The target is signal peptidase I from Actinomycetes, possibly a single domain of it.

Target sequence: MDDNVYVGNAGKDAAVDRGWLLGHFKPDGDPRHSDDLEIKWGVHPRGDRRAQWVRGEERTALQVLVSGRFRVEFPGRSVVLEEQGDYVVWGRGVDHSWVAEEESVVLTVRWPSVPGYAVPQEPAGE

Starting binder, a nanobody, with both chains numbered sequentially: DVQLQESGGGLVQAGGSLRLSCAASGSIIASLEVGWWRQAPGKEREFVARIDSDDGPNLADSVKGRFTISIDSAENTLALQMNRLKPEDTAVYYCFAAAFRGYWGQGTQVTVSS

Co-folded model of the target and the binder:
């Protein structure tokens, strides 16, 4: 009997779907399937970064520091998450990038969960 | 429990090309956050390229336009095609994958002579 409850561990589950724990890419009928939001457990070595800025993003995002030191870059300012629980929220259309200044773990929540990126099961240039 | 093994390094003249490959075992590489880092003598390890789930390949400015990162799901490998190599690209190149934690390969030496 499927009681529609999923119990897991984010660190272990991050090995599937590139760290995404919840979103549109989960199987139908799985409690982790949602079009409303998506959640990622991000494990970043020191110096990990997004070299190209995200532009034209239509999702709202929240990033919460689980551990480490993580810098989020915006036009004309930067925000350093440096204590457990530090977080930042940005709305649609805000260009951004990021750098892990130390080995870091970051929980990311974005909404809505919009199809338009693939969890690669085929050769990917994504 | 994830094991990564790089290959394809070597000595090449400036302007030449090399293709690095990283074989994964213990996990499906396409299901992981993956990328390439490098470390030149006397410097910290630096980011080269990663595959972002949002918009795919994400490359450092110093290699953008010259390097291409890709996954071969059938072979369970991550590749880095390096074209128009420069002496400043000389480094040990490391494959990285994030799963339960971060996993690193042993590295492969790339040497670009002028």
């Amino acid at each position: 009997m499927d009681d529609n409850v999923y119990v897991g561990n984010a660190g272990k589950d991050a090995a599937v779907d590139r760290g995404w724990l919840l979103g549109h890419f989960k199987p139908d009928g799985d409690p982790r399937h949602s079009d409303d939001l998506e959640i990622k457990w991000g494990v970043h070595p020191r110096g990990d970064r997004r070299a190209q800025w995200v532009r034209g993003e239509e999702r709202t995002a929240l990033q919460v520091l689980v551990s480490g030191r993580f810098r989020v870059e915006f036009p004309g300012r930067s925000v350093v998450l440096e204590e457990q629980g530090d977080y930042v929220v940005w709305g649609r259309g805000v260009d951004h990038s990021w750098v892990a200044e130390e080995e870091s773990v970051v929980l990311t929540v974005r909404w809505p969960s919009v199809p338009g990126y693939a969890v690669p099961q085929e050769p990917a240039g994504e | 429990d994830v094991q990564l093994q790089e290959s394809g390094g070597g000595l090449v003249q400036a302007g030449g090309s090399l293709r690095l490959s990283c074989a994964a075992s213990g996990s499906i590489i396409a299901s992981l956050e993956v990328g390439w880092w490098r470390q030149a003598p006397g410097k910290e390890r630096e980011f080269v390229a990663r595959i972002d789930s949002d918009d795919g390949p994400n490359l450092a400015d110093s290699v953008k336009g010259r390097f291409t990162i890709s996954i071969d799901s059938a072979e369970n490998t991550l590749a880095l095609q390096m074209n128009r190599l420069k002496p400043e690209d000389t480094a040990v190149y490391y494959c990285f994958a994030a799963a339960f934690r971060g996993y690193w390969g042993q590295g492969t030496q790339v040497t670009v002579s002028s």

Every structure and every binding outcome here is computed from modeled complexes of target and binder; none has been measured.

## Round 1: L59M/G102E

Predicted change in binding for L59M/G102E: a large decrease against the reference, which at this point is the starting design. The reference stays as it is. Leu59, in CDR2, uses its backbone to hydrogen bond with the target's Gln52. Gly102, in CDR3, lies beside the target's Val43 with hardly any contact. After the changes, the model places neither Met59 nor Glu102 reliably. Glutamate brings charge next to a greasy valine, which may hurt, but the two changes cannot be separated.

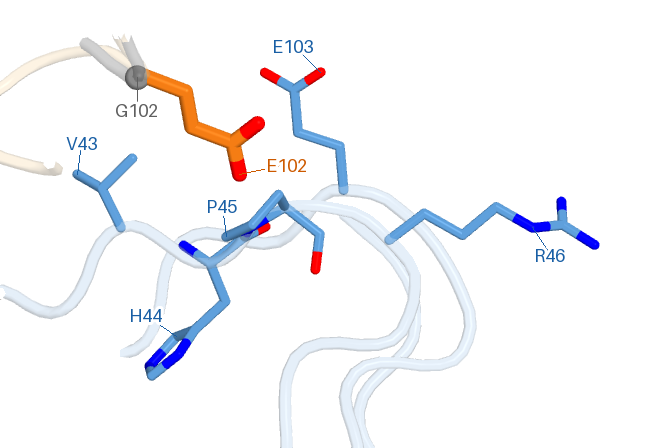
G102E laid onto the earlier design's pose, with the old side chain gray, the new one orange and the target's residues, including Val43, Pro45 and Arg46, blue. Only one of the repeated predictions is pictured each time, with dashes for its possible hydrogen bonds; the discussion ignores those that don't recur across predictions.

## Round 2: S53N/N58Q

S53N/N58Q in the binder is expected to raise affinity for the target, and the double variant becomes the reference. Both positions are in CDR2. Ser53 hydrogen bonds with the target's Trp20 and touches Arg18 and Tyr117. Asn53 touches all three, and its side chain hydrogen bonds to the backbone of the target's Asp17. Gln58 keeps Asn58's hydrogen bond to the backbone of Ala51 but loses the one to Gln52. Asparagine's longer polar side chain may suit this polar patch, though the round cannot say which change matters.

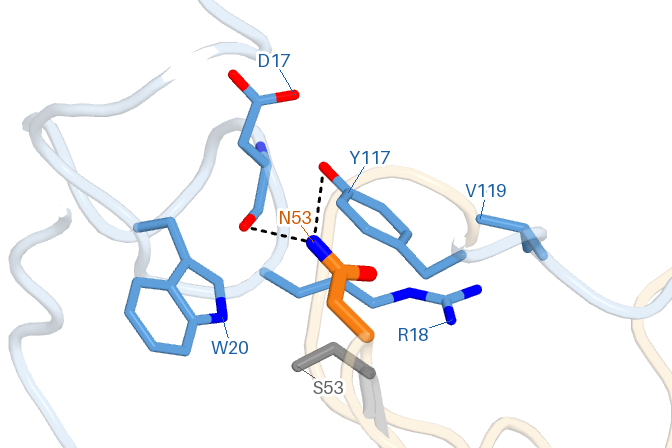
S53N, shown with the target's Asp17, Arg18, Trp20 and Tyr117.

## Round 3: F100A

The effect of F100A on predicted binding is favorable, and the variant becomes the reference. Phe100, in CDR3, rests its ring against the target's Gly11 and Lys12. Ala100 gives up the contact with Lys12 but gains a backbone-to-backbone hydrogen bond with Gly11, which it also touches. The likely reason is size: without the bulky ring, the CDR3 backbone can come close enough to the target's backbone to bond with it.

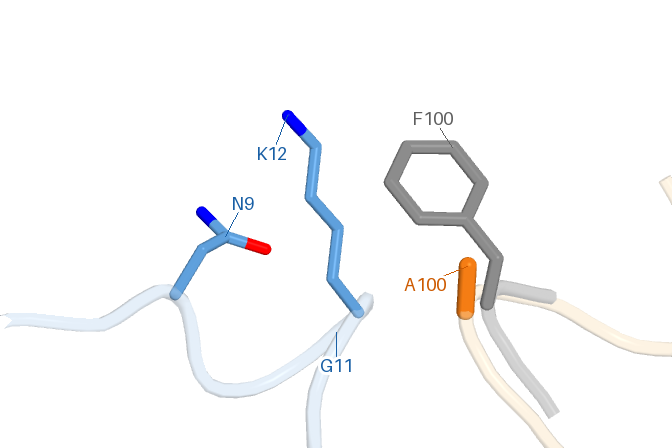
F100A, shown with the target's Asn9, Gly11 and Lys12.

## Round 4: S31Y

The S31Y variant is predicted to bind the target far less tightly than the reference, which carries on unchanged. Ser31, in CDR1, contributes through its backbone, which shares a hydrogen bond with the backbone of the target's Arg18. With tyrosine there, the model finds no dependable position for the residue. A large aromatic side chain probably crowds a spot where the two backbones need to sit close together.

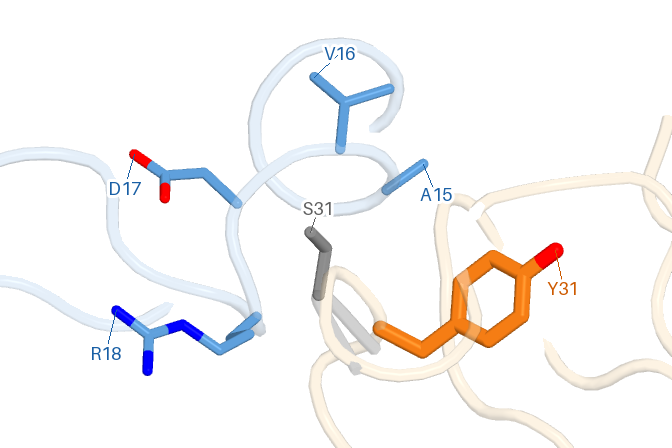
S31Y, shown with the target's Ala15, Val16, Asp17 and Arg18.

## Round 5: A99G

The A99G variant's engagement with the target likely fades, by a clear but not drastic margin, so the reference is kept. Ala99, in CDR3, nestles against the target's Ala15. Gly99 has only faint contact there. Elsewhere, the binder's Asn53 loses its hydrogen bond to the backbone of Asp17 and its contact with Trp20. The change removes a single methyl group, and losing that small nonpolar contact is the simplest explanation.

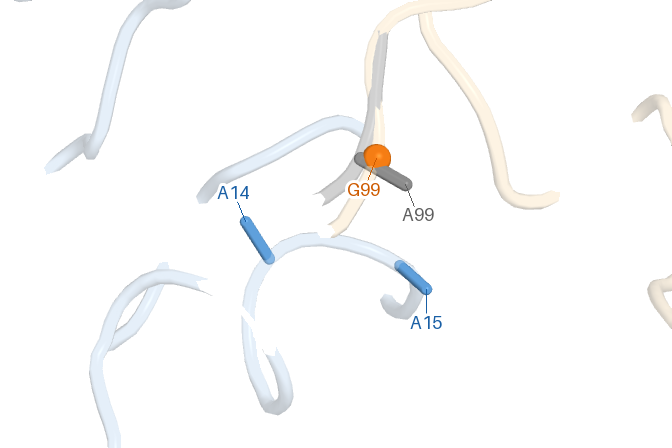
A99G, shown with the target's Ala14 and Ala15.

## Round 6: R50H/R101E

For binding to the target, R50H/R101E is predicted to be strongly detrimental, and the reference stands. The binder's Arg50, in CDR2, forms a salt bridge with the target's Asp48, and its side chain hydrogen bonds to the backbone of the target's Arg49. Arg101, in CDR3, has only slight contact with Val43. Neither replacement gets a trustworthy placement. Histidine is shorter than arginine and mostly uncharged at neutral pH, so it probably serves Asp48 poorly. The share owed to R101E remains unknown.

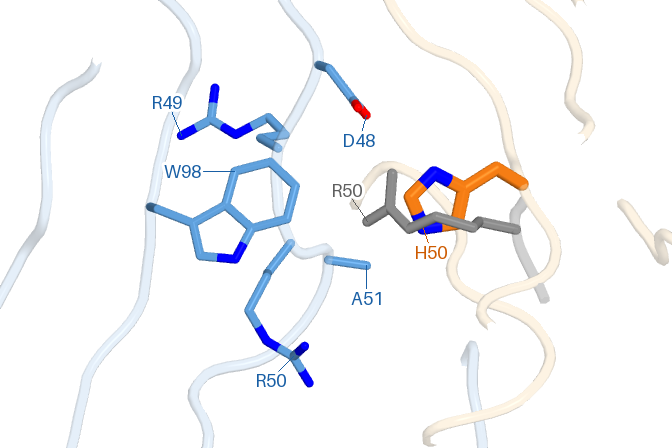
R50H, shown with the target's Asp48, Arg49, Arg50, Ala51 and Trp98.

## Round 7: G102F

Predicted change in binding for G102F: a decrease, plain rather than large. The reference does not move. Gly102 scarcely meets the target's Val43, whereas Phe102 lies against Val43, His44, Pro45 and Glu103. Other contacts appear too, among them a hydrogen bond from the side chain of the binder's Ser31 to the backbone of Ala15. More contact therefore does not mean a better prediction. One possible reason is that this part of CDR3 relies on glycine's small size, which would also fit the poor result of the pair containing G102E.

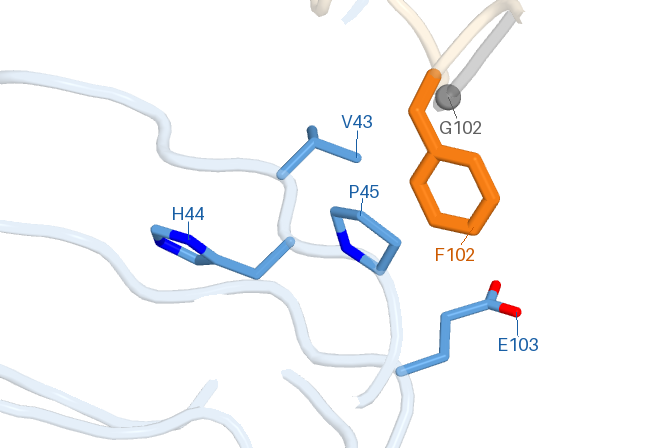
G102F, shown with the target's Val43, His44, Pro45 and Glu103.

## Round 8: S31L

S31L in the binder is expected to lower affinity for the target by a large margin, and the reference is retained. This is the CDR1 position whose backbone bonds with that of the target's Arg18. Leu31 loses that bond and only grazes Ala15 and Arg18. The whole pose shifts, and the neighboring Leu32 leaves Ala15 for Gly19 and Lys40. Leucine has no aromatic ring, so bulk in general, rather than tyrosine's ring, looks like the problem.

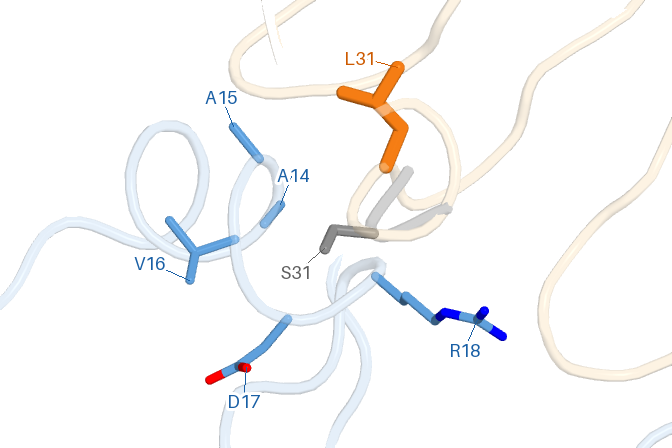
S31L, shown with the target's Ala14, Ala15, Val16, Asp17 and Arg18.

## Round 9: S31I

The effect of S31I on binding is predicted to be severely detrimental, and the reference remains. Ser31's backbone hydrogen bond with Arg18 of the target is again what is at stake, and the model cannot place Ile31 with any confidence. Isoleucine is nonpolar and, like tyrosine and leucine, much larger than serine. The shared feature of the three replacements is size, which supports the inference that this site has little room.

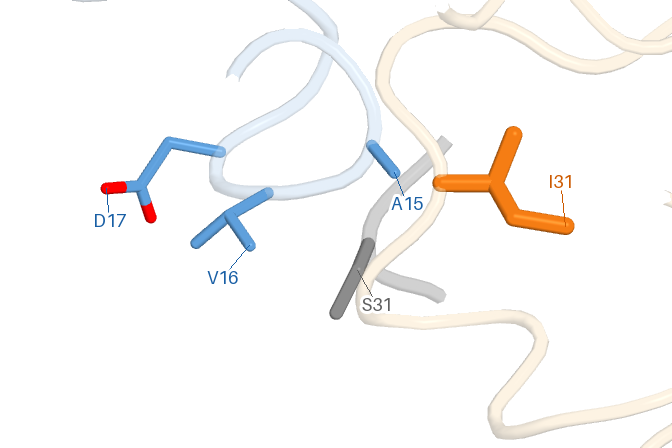
S31I laid onto the earlier design's pose, with the target's Ala15, Val16 and Asp17.

## Round 10: A98P

The A98P variant is predicted to bind the target about as tightly as the reference, which is not replaced. Ala98, in CDR3, has only light contact with the target's Ala14 and Val43; Pro98 sits more firmly against Val43. Around it, the binder's Phe96 also reaches Val43 and Ala99 reaches Ala14, while Asn53 loses its hydrogen bond to the backbone of Asp17. These gains and losses may roughly cancel.

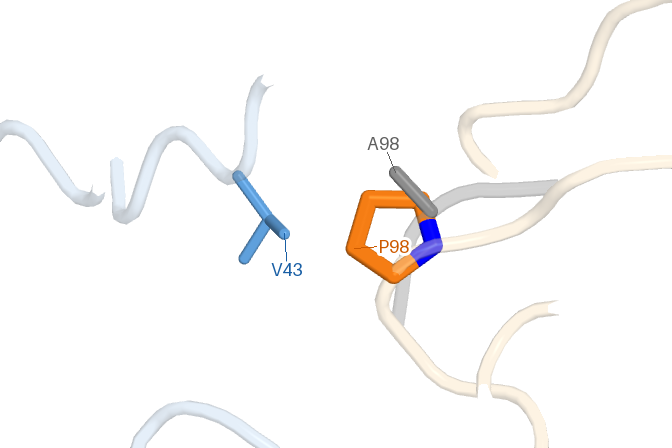
A98P, shown with the target's Val43.

## Round 11: L32F

The L32F variant's engagement with the target likely fades sharply, so the reference holds. Leu32, in CDR1, covers the target's Ala15, and its backbone hydrogen bonds with Arg18. Phe32 keeps both contacts. The binder's Asp52 even gains a salt bridge with the target's Arg50, though its backbone loses a hydrogen bond to Arg18. The listed contacts do not account for so large a drop. Phenylalanine's greater bulk may strain the fit, but that is only a guess.

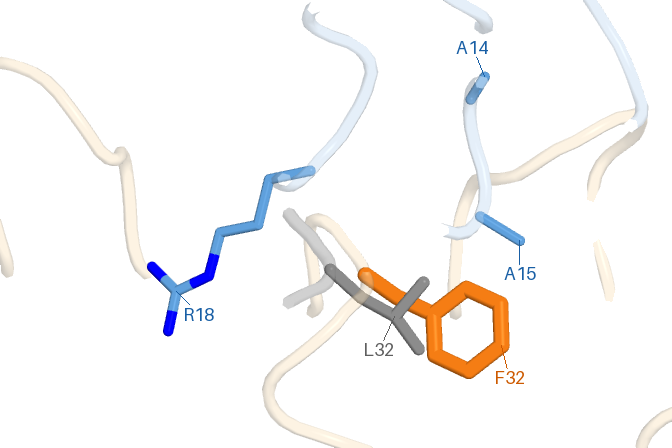
L32F, shown with the target's Ala14, Ala15 and Arg18.

## Round 12: L32Q/F96T

For binding to the target, L32Q/F96T is predicted to be highly detrimental, and the reference is unchanged. Leu32 covers the target's Ala15, while Phe96, in CDR3, lies against Pro45. Neither Gln32 nor Thr96 settles into a position the model trusts. Both changes put a polar side chain where a nonpolar one met a nonpolar partner, a plausible cause of the loss. The round does not show which one costs more.

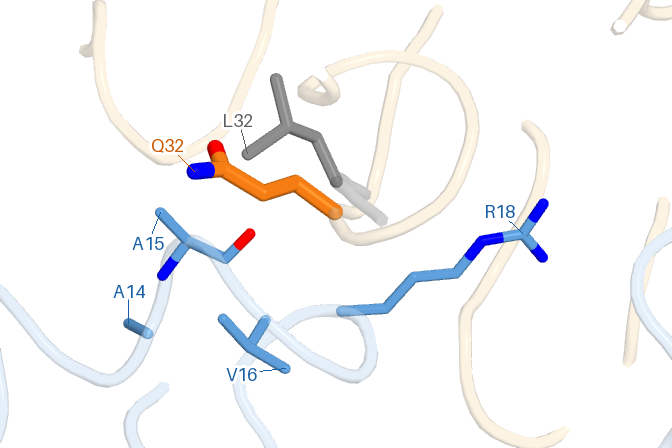
L32Q laid onto the earlier design's pose, with the target's Ala14, Ala15, Val16 and Arg18.

## Round 13: P57V

Predicted change in binding for P57V: a moderate decrease, leaving the reference in place. Pro57, in CDR2, makes no lasting contact with the target, and neither does Val57. The backbone of nearby Leu59 even gains a hydrogen bond with the target's Gln52. Contacts therefore do not explain the result. An indirect effect is possible, since valine lacks the ring that makes proline rigid and could leave the loop less well held.

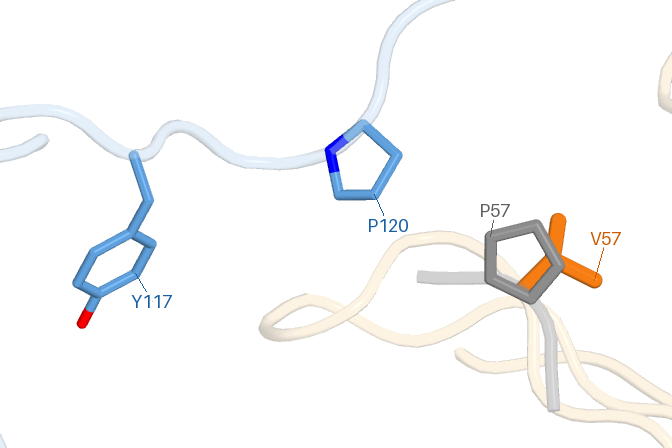
P57V, shown with the target's Tyr117 and Pro120.

## Round 14: Q58D

Q58D in the binder is expected to raise affinity for the target, and the variant becomes the reference. Gln58, in CDR2, touches the target's Ala51 and hydrogen bonds to its backbone. Asp58 keeps that bond, adds one to the backbone of Gln52, and also touches the target's Arg50 and Gln52. The backbone of Leu59 gains a hydrogen bond with Gln52 as well. A negative charge beside the target's positively charged Arg50 is a likely reason for the gain.

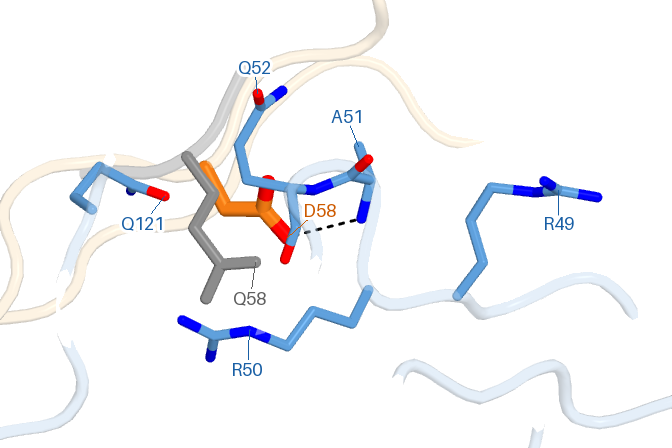
Q58D, shown with the target's Arg49, Arg50, Ala51, Gln52 and Gln121.

## Round 15: R50K/F96I

The effect of R50K/F96I on binding is predicted to be strongly unfavorable, and the reference stays put. The binder's Arg50 pairs with the target's Asp48, hydrogen bonds to the backbone of Arg49 and now also lies against Trp98. Phe96 covers Pro45. Neither Lys50 nor Ile96 is placed with confidence. Lysine keeps the positive charge but has fewer hydrogen-bonding groups than arginine, so charge alone may not be enough. F96I could equally be responsible.

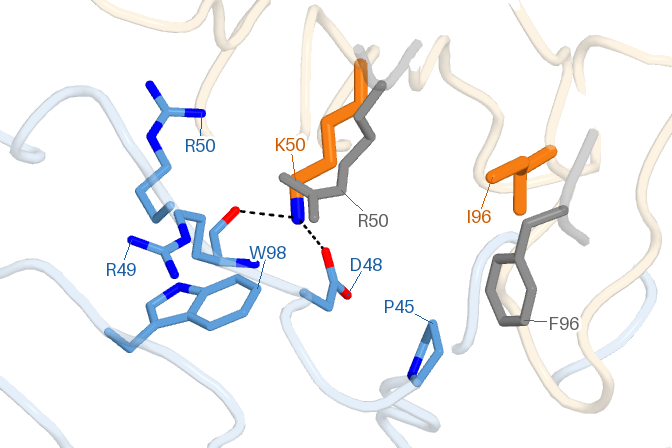
R50K/F96I, shown with the target's Pro45, Asp48, Arg49, Arg50 and Trp98.

## Round 16: E33L/F96V

The E33L/F96V variant is predicted to bind the target much less tightly than the reference, which is kept. Glu33, in CDR1, forms a salt bridge with the target's Lys40; Leu33 cannot, and touches Arg18 instead. Val96 loses Phe96's contact with Pro45. The pose shifts, and Leu32 comes away from Ala15. Removing the charge that pairs with Lys40 probably contributes, but the loss at position 96 came with it.

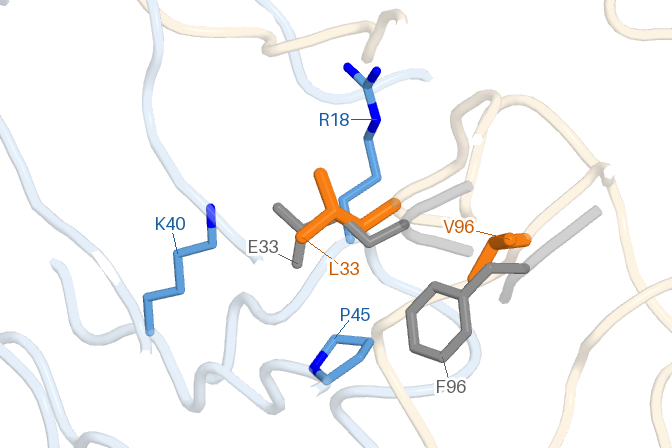
E33L/F96V, shown with the target's Arg18, Lys40 and Pro45.

## The design that results

The overall best is the reference set in round 14, which differs from the starting design by S53N, N58D and F100A. It is predicted to bind far better than the start.

Final binder sequence: DVQLQESGGGLVQAGGSLRLSCAASGSIIASLEVGWWRQAPGKEREFVARIDNDDGPDLADSVKGRFTISIDSAENTLALQMNRLKPEDTAVYYCFAAAARGYWGQGTQVTVSS

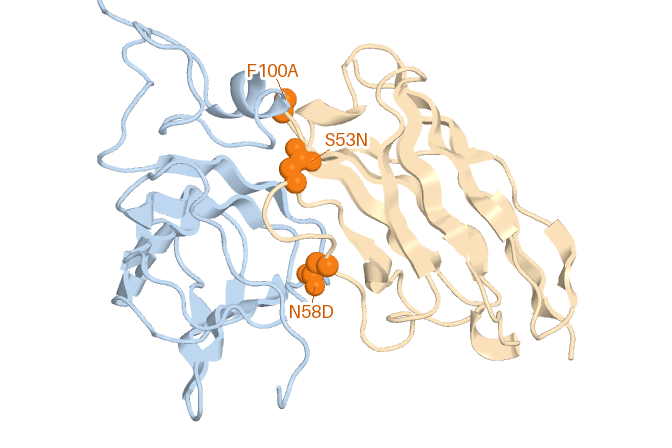
The whole final complex, with the target pale blue, the binder pale orange and the side chains that differ from the start shown as orange spheres.

## What this target wants from a binder

The predictions favor a small residue at position 31, where the CDR1 backbone meets that of the target's Arg18: tyrosine, leucine and isoleucine each cost a great deal. Next to it, leucine at 32 suits Ala15 better than phenylalanine. Glutamine also did badly there, but only alongside a change at 96.

Charge should match the target's own. Aspartate at 58, beside the target's Arg50, is the clearest case. Glutamate at 33 facing Lys40 and arginine at 50 facing Asp48 look valuable too, though their replacements were tried only in pairs. Asparagine at 53 also arrived in a pair, so its own share is unsettled.

In CDR3, the predictions favor alanine over glycine at 99, against Ala15, and alanine over phenylalanine at 100, where the backbone bonds with Gly11. Position 98 accepts alanine or proline about equally. Phenylalanine at 96 seems to suit Pro45: threonine, isoleucine and valine all accompanied large losses, but never alone.

What to avoid is bulk at 31 and 102, and the assumption that added contacts mean tighter binding, since G102F gained several and was still predicted to be worse. Proline at 57 is also best kept, even though it makes no lasting contact with the target.